The target is a SUKH-3 domain-containing protein from an unclassified Streptomyces.

Target sequence: MMEFGGLLVDVSGPGVSCAREPFEIDPELAVGEEYRFADLSERSGRRFLPLGEAGTEFFLAIDEDGVLYLLAAWVFRLGPSDEALENLIRGVKAEKLRLSG

Starting minibinder sequence: MPSFYIKAKGKKRLSSYYQNFVGDDPKLMKILNSINSLVDEYIKAEGDPKKREKLAKQILKFLIKFLKELGALLKKKRKKKN

In silico complex, binder last:
């Protein structure tokens, strides 16, 4: 039996190229949003597994290559898992992806 | 690395959504157990900011390790579906 409580990494203020973003790792935060993940996955050509939330408006997700993303109306690439969380903490701007449709 | 804080929100079971990927993987279970232990120590270290800073950095390192293993597991499951 595996347990993983909601884990919030709390930061704020200006960062390197954008504001530092707090994030919460809790996959159950995406319950009820499956259609959004499916739509963005199809339009980006990636398969997203929800990880939680970042800031006030983004879902945090990981793809099958271990790359992390911020999801809202658009998809923003944070980078590989060994960079992505630190980029949120340091305030490094994510890359907005082009979506089909 | 700028300072950051950990807030634990009580324990939740991983959804069945994750159990299809992680419940059979002993590496992921070990990493999650390590994270849970470090979070427990972080809570106990209230009032000791130097200890909390060290624990927060360790928690982040293990979380990154968890994500890397999760990504590898997701890639492996994709190949099986082909």
């Amino acid at each position: 039996m595996m347990e993983f409580g909601g884990l919030l990494v709390d930061v704020s203020g200006p960062g390197v190229s954008c504001a530092r973003e707090p994030f919460e790792i809790d996959p159950e935060l995406a319950v009820g949003e499956e259609y959004r993940f499916a739509d963005l996955s199809e339009r980006s050509g990636r398969r997203f597994l929800p990880l939680g939330e970042a800031g006030t408006e983004f879902f945090l997700a990981i793809d099958e290559d271990g790359v992390l993303y911020l999801l809202a109306a658009w998809v923003f690439r944070l980078g590989p898992s060994d960079e992505a969380l630190e980029n949120l903490i340091r305030g490094v701007k994510a890359e907005k992806l082009r979506l089909s449709g | 690395m700028p300072s950051f804080y950990i807030k634990a929100k009580g324990k939740k079971r991983l959804s069945s959504y994750y159990q299809n990927f992680v419940g059979d993987d002993p590496k992921l279970m070990k990493i999650l157990n390590s994270i849970n232990s470090l979070v427990d120590e972080y809570i106990k270290a209230e009032g000791d900011p130097k200890k909390r800073e060290k624990l927060a950095k360790q928690i982040l390192k293990f979380l990154i390790k968890f994500l890397k293993e999760l990504g590898a597991l997701l890639k492996k499951k994709r190949k099986k579906k082909n």

All structures and changes in binding described here are computed, not measured.

Round 1. With the starting design as the template, or best design so far, what does I35M/L63V/K68R do to the binder?

Prediction: Affinity is expected to decrease. In helix 3, L63 lies against target I25 and L85, but the shorter valine reaches only L85, which may loosen the hydrophobic fit. M35 keeps the contact with target F4, and position 68 stays peripheral.

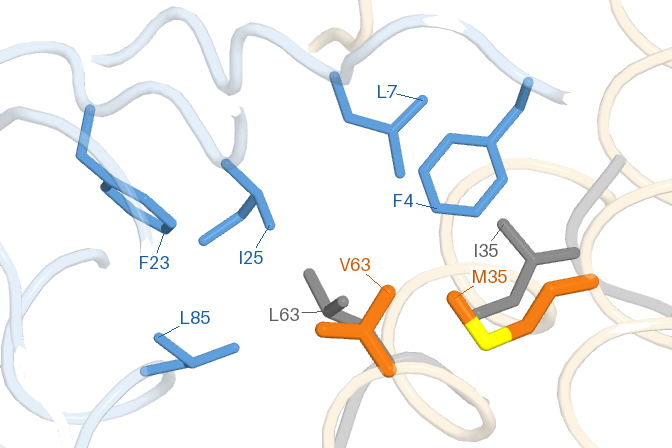
L63V and I35M near target F4, I25 and L85, with old side chains gray, new ones orange and target residues blue. Here and below, any dashes link polar atoms that lie close in one sampled model; the text counts only contacts that most of the models share.

Round 2. How does F4S/Y17F fare?

Prediction: These mutations are predicted to impair binding. The binder's F4 covers target V9, V11 and I89, whereas serine makes no lasting contact, a plausible cost of leaving hydrophobic surface uncovered. In helix 1, F17 retains target L49 but loses P50.

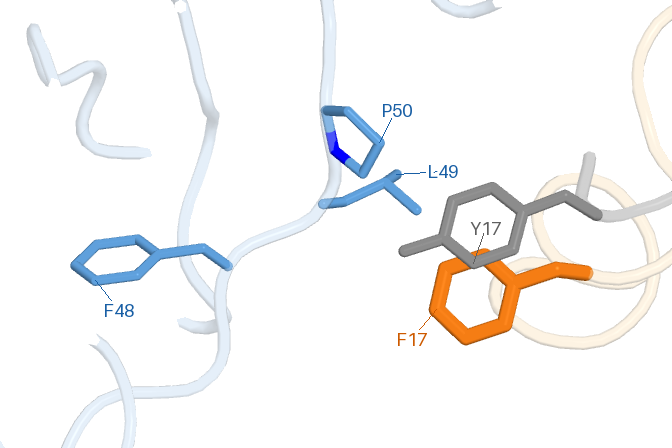
Y17F beside target F48, L49 and P50.

Round 3. What follows from K12A/K81E?

Prediction: The pair is predicted to be harmless, without a gain, so the template stays. Loop residue 12 loses its backbone hydrogen bond to target F4, which appears dispensable. E81, at the end of helix 3, only grazes target R47.

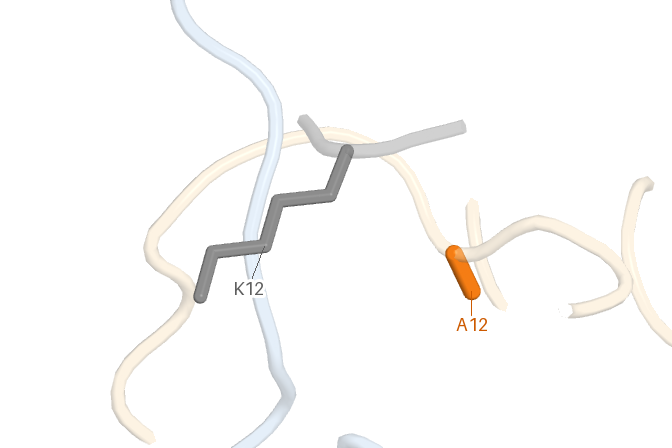
K12A, with the old binder overlaid on the new pose and no target residue close enough to draw.

Round 4. What about F4Y/K11P/N36D?

Prediction: Predicted affinity holds level, and the template is unchanged. Y4 still covers target V9 and I89, though not V11, suggesting that an aromatic ring preserves what serine could not. P11 stays marginal, and D36 exchanges a hydrogen bond to the target E3 backbone for contact with target F4.

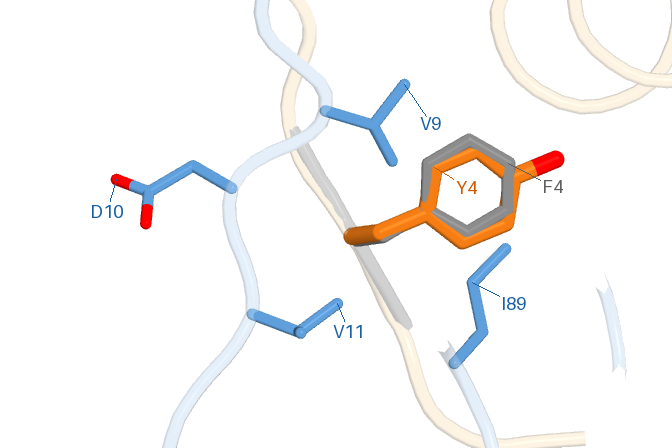
F4Y beside target V9, D10, V11 and I89.

Round 5. How does the binder respond to Y5F/K12F/L67R?

Prediction: Predicted affinity falls sharply, and no reliable bound arrangement emerges. In the template, L67 of helix 3 nestles among target L51, I62, L68 and L85. Burying a charge there is a likely cause, though the mutations at 5 and 12, both backbone hydrogen-bonding positions, could contribute.

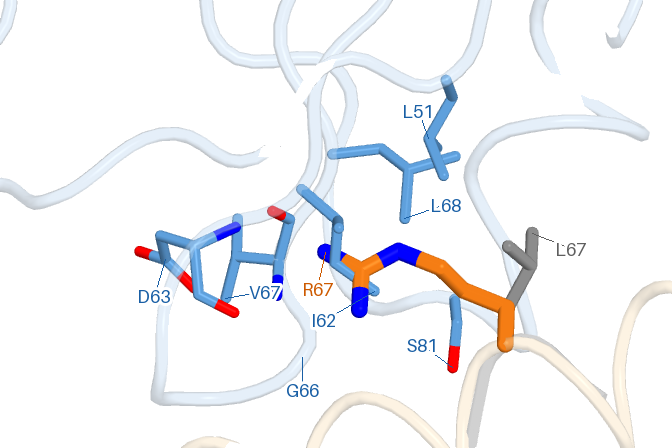
L67R overlaid on the earlier pose, near target L51, I62, L68 and S81.

Round 6. What is the effect of S3P/Y5T/A8W?

Prediction: Predicted affinity increases, and this becomes the template. In the binder's strand, A8 only skims target G6, while the large tryptophan rests against target L7, plausibly burying more hydrophobic surface. T5 preserves the backbone pairing with target D10, and P3 stays lightly in touch with target V11 and R20. No mutation can be credited alone.

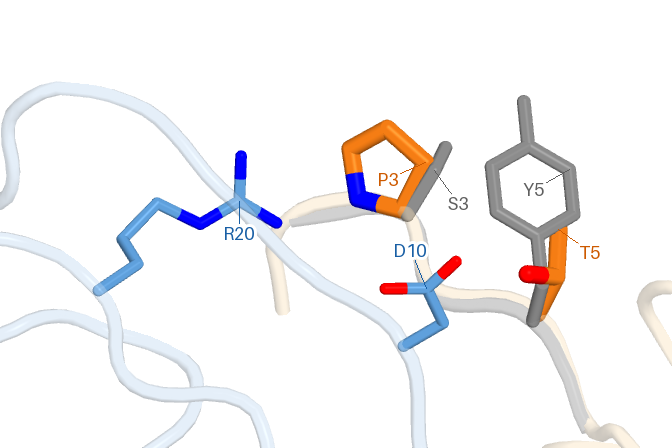
Y5T and S3P near target D10 and R20.

Round 7. Where does M1E/G10I lead?

Prediction: The combination is computed to be unfavorable. M1 lies against target E86 and I89, but glutamate lets go, perhaps repelled by E86. The binder's P2 also loses target R20, I89 and R90. I10, in the loop after the strand, merely brushes target G5.

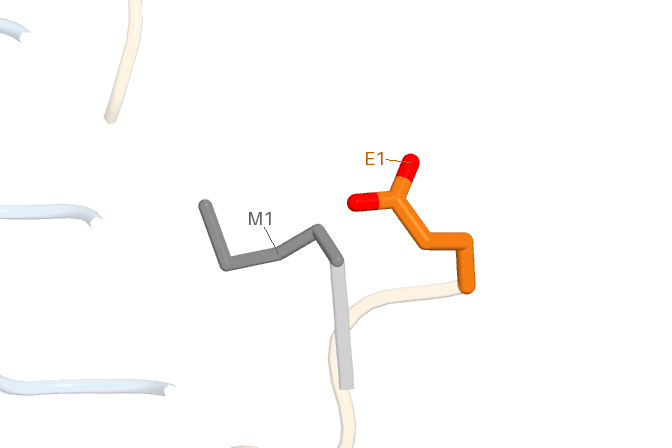
M1E, with the old binder overlaid on the new pose and no target residue close enough to draw.

Round 8. What does S15T/Y17F change in helix 1?

Prediction: Computed affinity is about the same, so the template stands. T15 picks up target E28, while F17 loses target P50 and weakens its contact with L49. Tolerance of Y17F here hints that F4S was the costlier mutation in round 2.

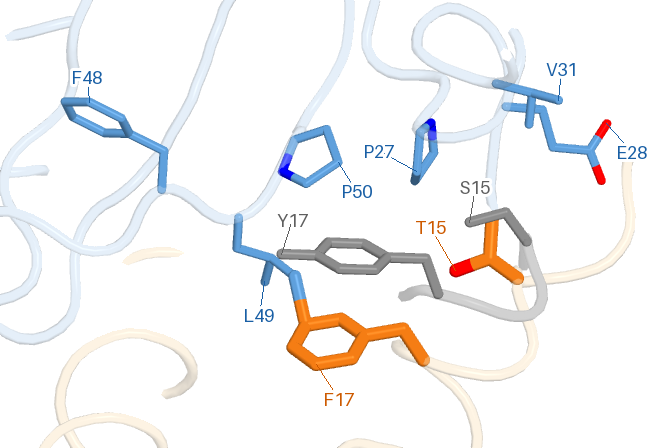
Y17F and S15T near target P27, E28, L49 and P50.

Round 9. How does Y17L/F21Y compare?

Prediction: Predicted affinity rises greatly, making this the new template. Position 17 moves from target L49 and P50 to D26, P27 and E28, while Y21 keeps L49 and adds P27. Binder K12 now forms a salt bridge with target E28, and binder L14 and Y18 reach target L7 and I25, respectively. Helix 1 seems to settle into a better fit, with the credit shared between the mutations.

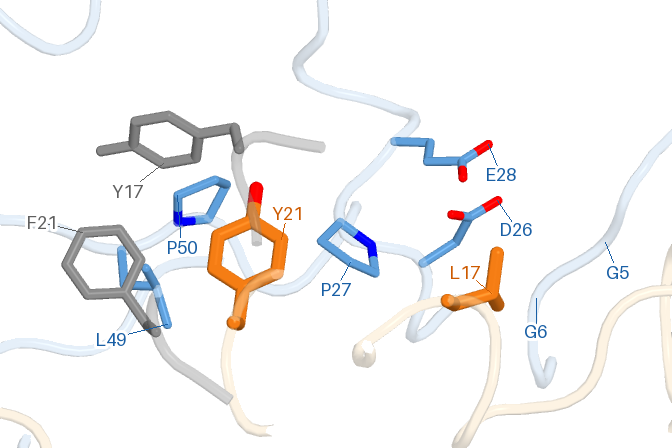
Y17L and F21Y near target D26, P27, E28 and L49, with the old binder overlaid on the new pose.

Round 10. What comes of K11P/G71A?

Prediction: Predicted affinity decreases. G71 in helix 3 sits lightly against the target's I62–G66 stretch, and alanine presses on E64. Since K11P was tolerated in round 4 and remains peripheral, crowding at 71 is a reasonable suspicion, although the contacts show no clear loss.

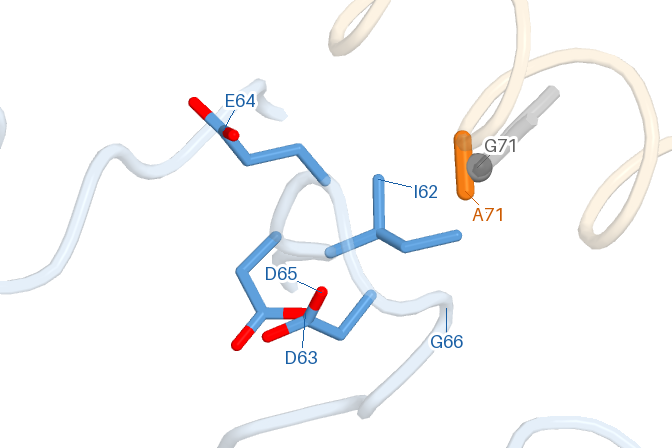
G71A beside target I62 through G66.

Round 11. What happens with K7Y/K9Y?

Prediction: This pair is predicted to impair binding severely. Both tyrosines keep their backbone hydrogen bonds, to target L8 and G6. However, Y9 replaces a salt bridge to target E24 with hydrogen bonds to E24 and D26, and binder K12 loses its bridge to target E28. This acidic surface appears to prefer positive partners.

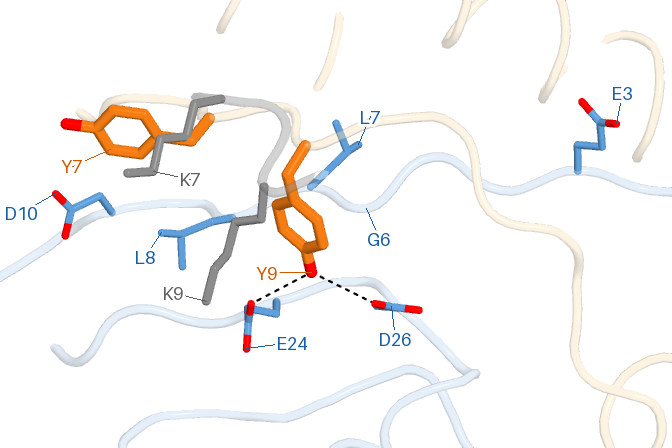
K9Y and K7Y near target L8, D10, E24 and D26.

Round 12. What does P2N/K12F do?

Prediction: Computed affinity drops steeply. P2 fits against target R20, I89 and R90, whereas asparagine keeps only a faint hold. F12 trades the salt bridge to target E28 for contact with target F4 and G5. Position 12 tolerated alanine in round 3, but had no such bridge then. Either loss could matter.

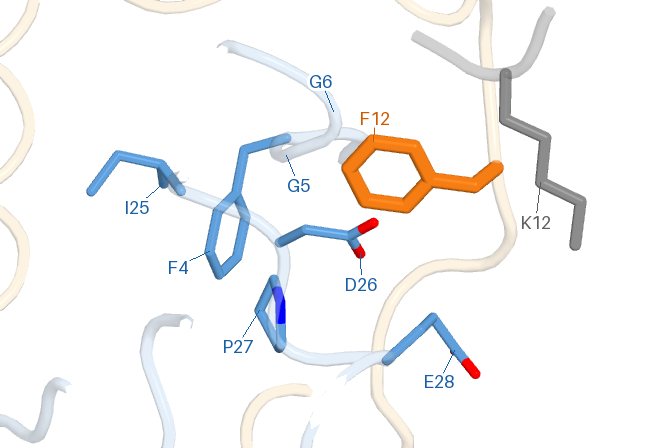
K12F near target F4, G5 and E28.

Round 13. How does M1Y/K68I/L70F perform?

Prediction: The set is predicted to be harmful. Y1 retains target E86 but loses I89, and I68 cannot make lysine's salt bridge to target D82. The bulkier F70 keeps target I62 while switching from L49 to L51. Their separate effects are unresolved.

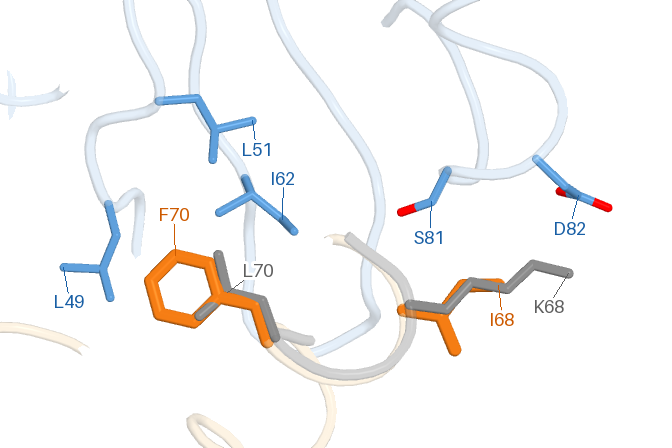
L70F and K68I near target L49, L51, I62 and D82.

Round 14. What results from L17S/I64R?

Prediction: Predicted affinity falls a long way. Serine reaches only target P27, where leucine spans D26 through E28. R64 still touches target D82 but forms no salt bridge, and nearby binder L60 and K68 lose packing with target L85 and D82, respectively. Both helices probably fit less closely.

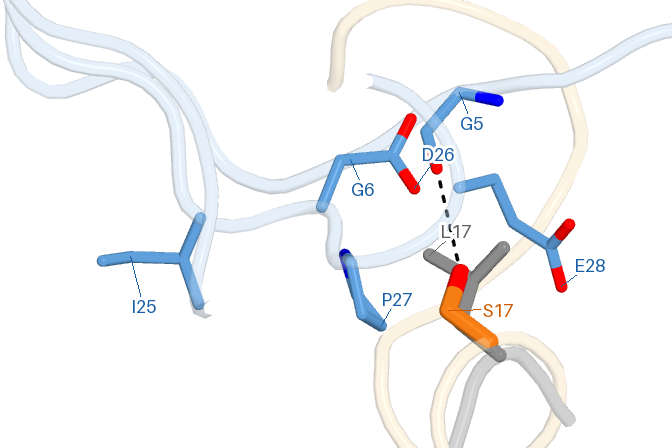
L17S beside target D26, P27 and E28.

Round 15. And D25N/G71E?

Prediction: These mutations are computed to be unfavorable. Loop position 25 stays clear of the target. E71 gains a hydrogen bond to target S81 and contacts with D65 and G66, but binder L67 loses target I62. Added bulk may again crowd this spot, now with a negative charge beside an acidic loop.

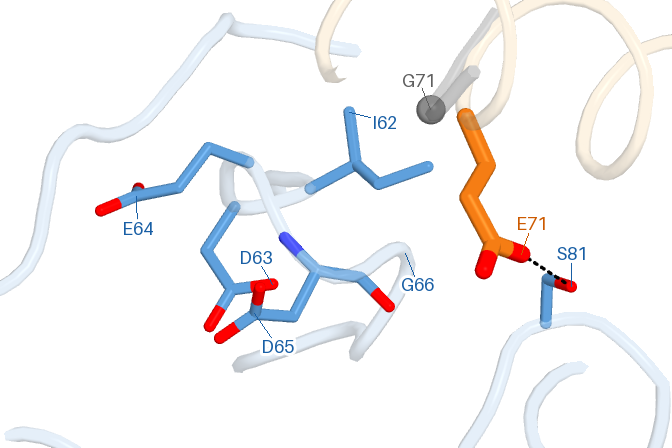
G71E near target E64, D65, G66 and S81.

Round 16. What is the consequence of G10H/V39L?

Prediction: A large decrease in affinity is predicted. H10 leans on target G6, and L39 in helix 2 keeps target L7, but binder F4, W8 and L14 lose target V11, L7 and I25, respectively. Together with round 7, this suggests that the loop needs glycine's small size or flexibility, though G10 is never changed alone.

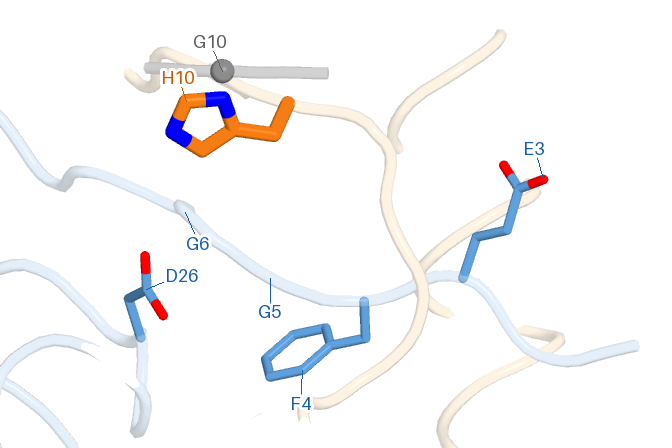
G10H near target E3 through G6 and D26.

Round 17. What does I35L/V39A do in helix 2?

Prediction: The mutations are predicted to be harmless but no help, leaving the template in place. L35 loses a faint contact with target L7, and A39 only brushes that residue where valine lay against it. These contacts seem to contribute little.

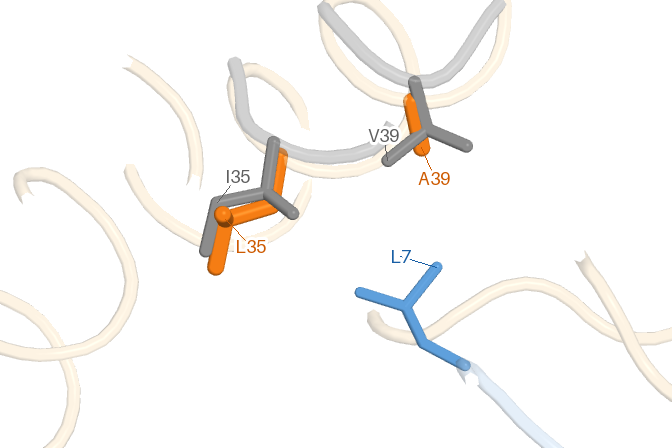
V39A and I35L near target L7.

Round 18. How does K11P/N36D/G71A fare?

Prediction: Predicted affinity decreases sharply. A71 again presses on target E64, while binder F4 and V39 lose target V11 and L7. Only N36D distinguishes this from round 10, so it appears to deepen the loss, despite being tolerated in round 4. Position 36 has no stable target contact before or after, leaving the reason unclear.

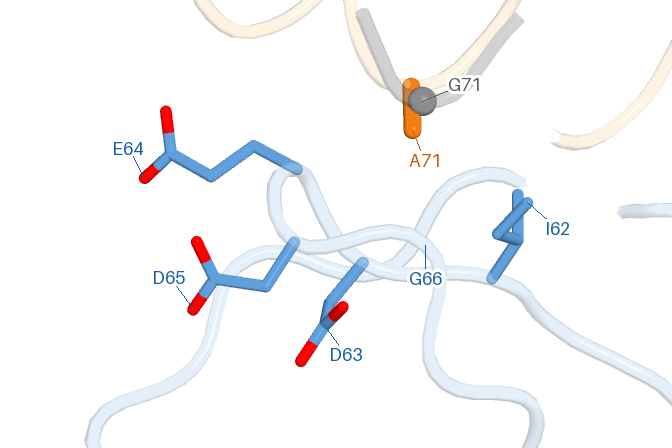
G71A beside target I62 through G66.

Round 19. What follows from K7E/I64L/R78E?

Prediction: The trio is predicted to impair binding. E7 keeps its backbone pairing with target L8 but brings negative charge near target D10. L64 adds target L85, while binder L60 loses it and binder K68 loses its bridge to target D82. E78 swaps a salt bridge with target E64 for one with R47, evidently without offsetting the other changes.

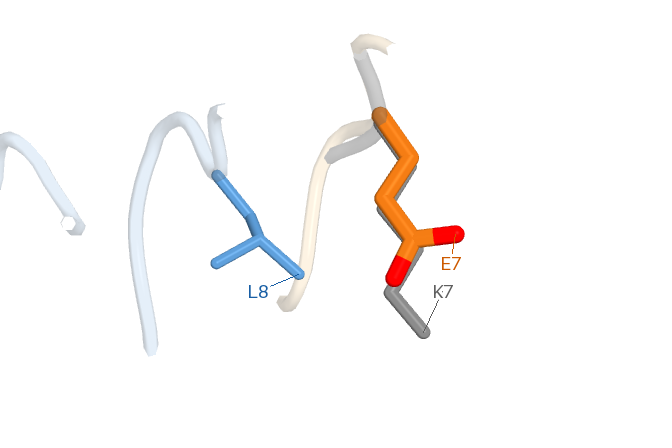
K7E beside target L8.

The best design overall comes from round 9 and carries S3P/Y5T/A8W/Y17L/F21Y. Its modelled interface is confident, and it is predicted to bind far better than the starting design.

Final sequence: MPPFTIKWKGKKRLSSLYQNYVGDDPKLMKILNSINSLVDEYIKAEGDPKKREKLAKQILKFLIKFLKELGALLKKKRKKKN

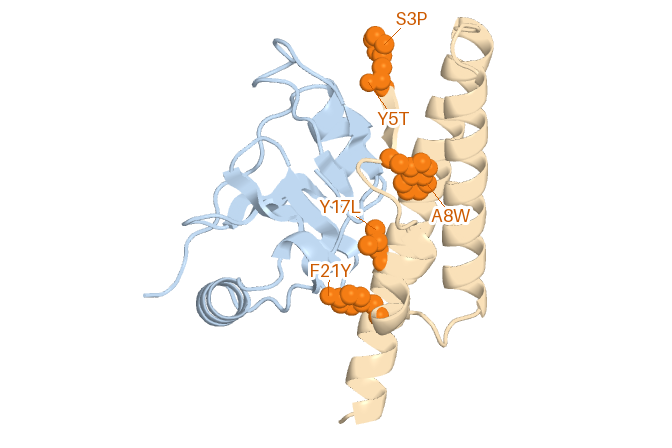
The final complex, with the target pale blue, the binder pale orange and side chains that differ from the start as orange spheres.

The predictions favor a binder that pairs its backbone with target G6, L8 and D10 through positions 9, 7 and 5, and covers the surrounding hydrophobic surface. That means M1, P2 and an aromatic residue at 4 around target I89, W8 against target L7, and L17 with Y21 around target P27. In helix 3, they favor leucines at 60, 63, 67 and 70 along the patch formed by target L49, L51, I62, L68 and L85.

At the edges, the favored design places lysines at 9, 12 and 68 opposite target E24, E28 and D82, and keeps glycine at 10 and 71. Since mutations come in groups, most of these preferences are inferences. The predictions argue against a charge at 67, serine at 4 or 17, bulk at either glycine, and giving up those lysine salt bridges, even in exchange for new contacts.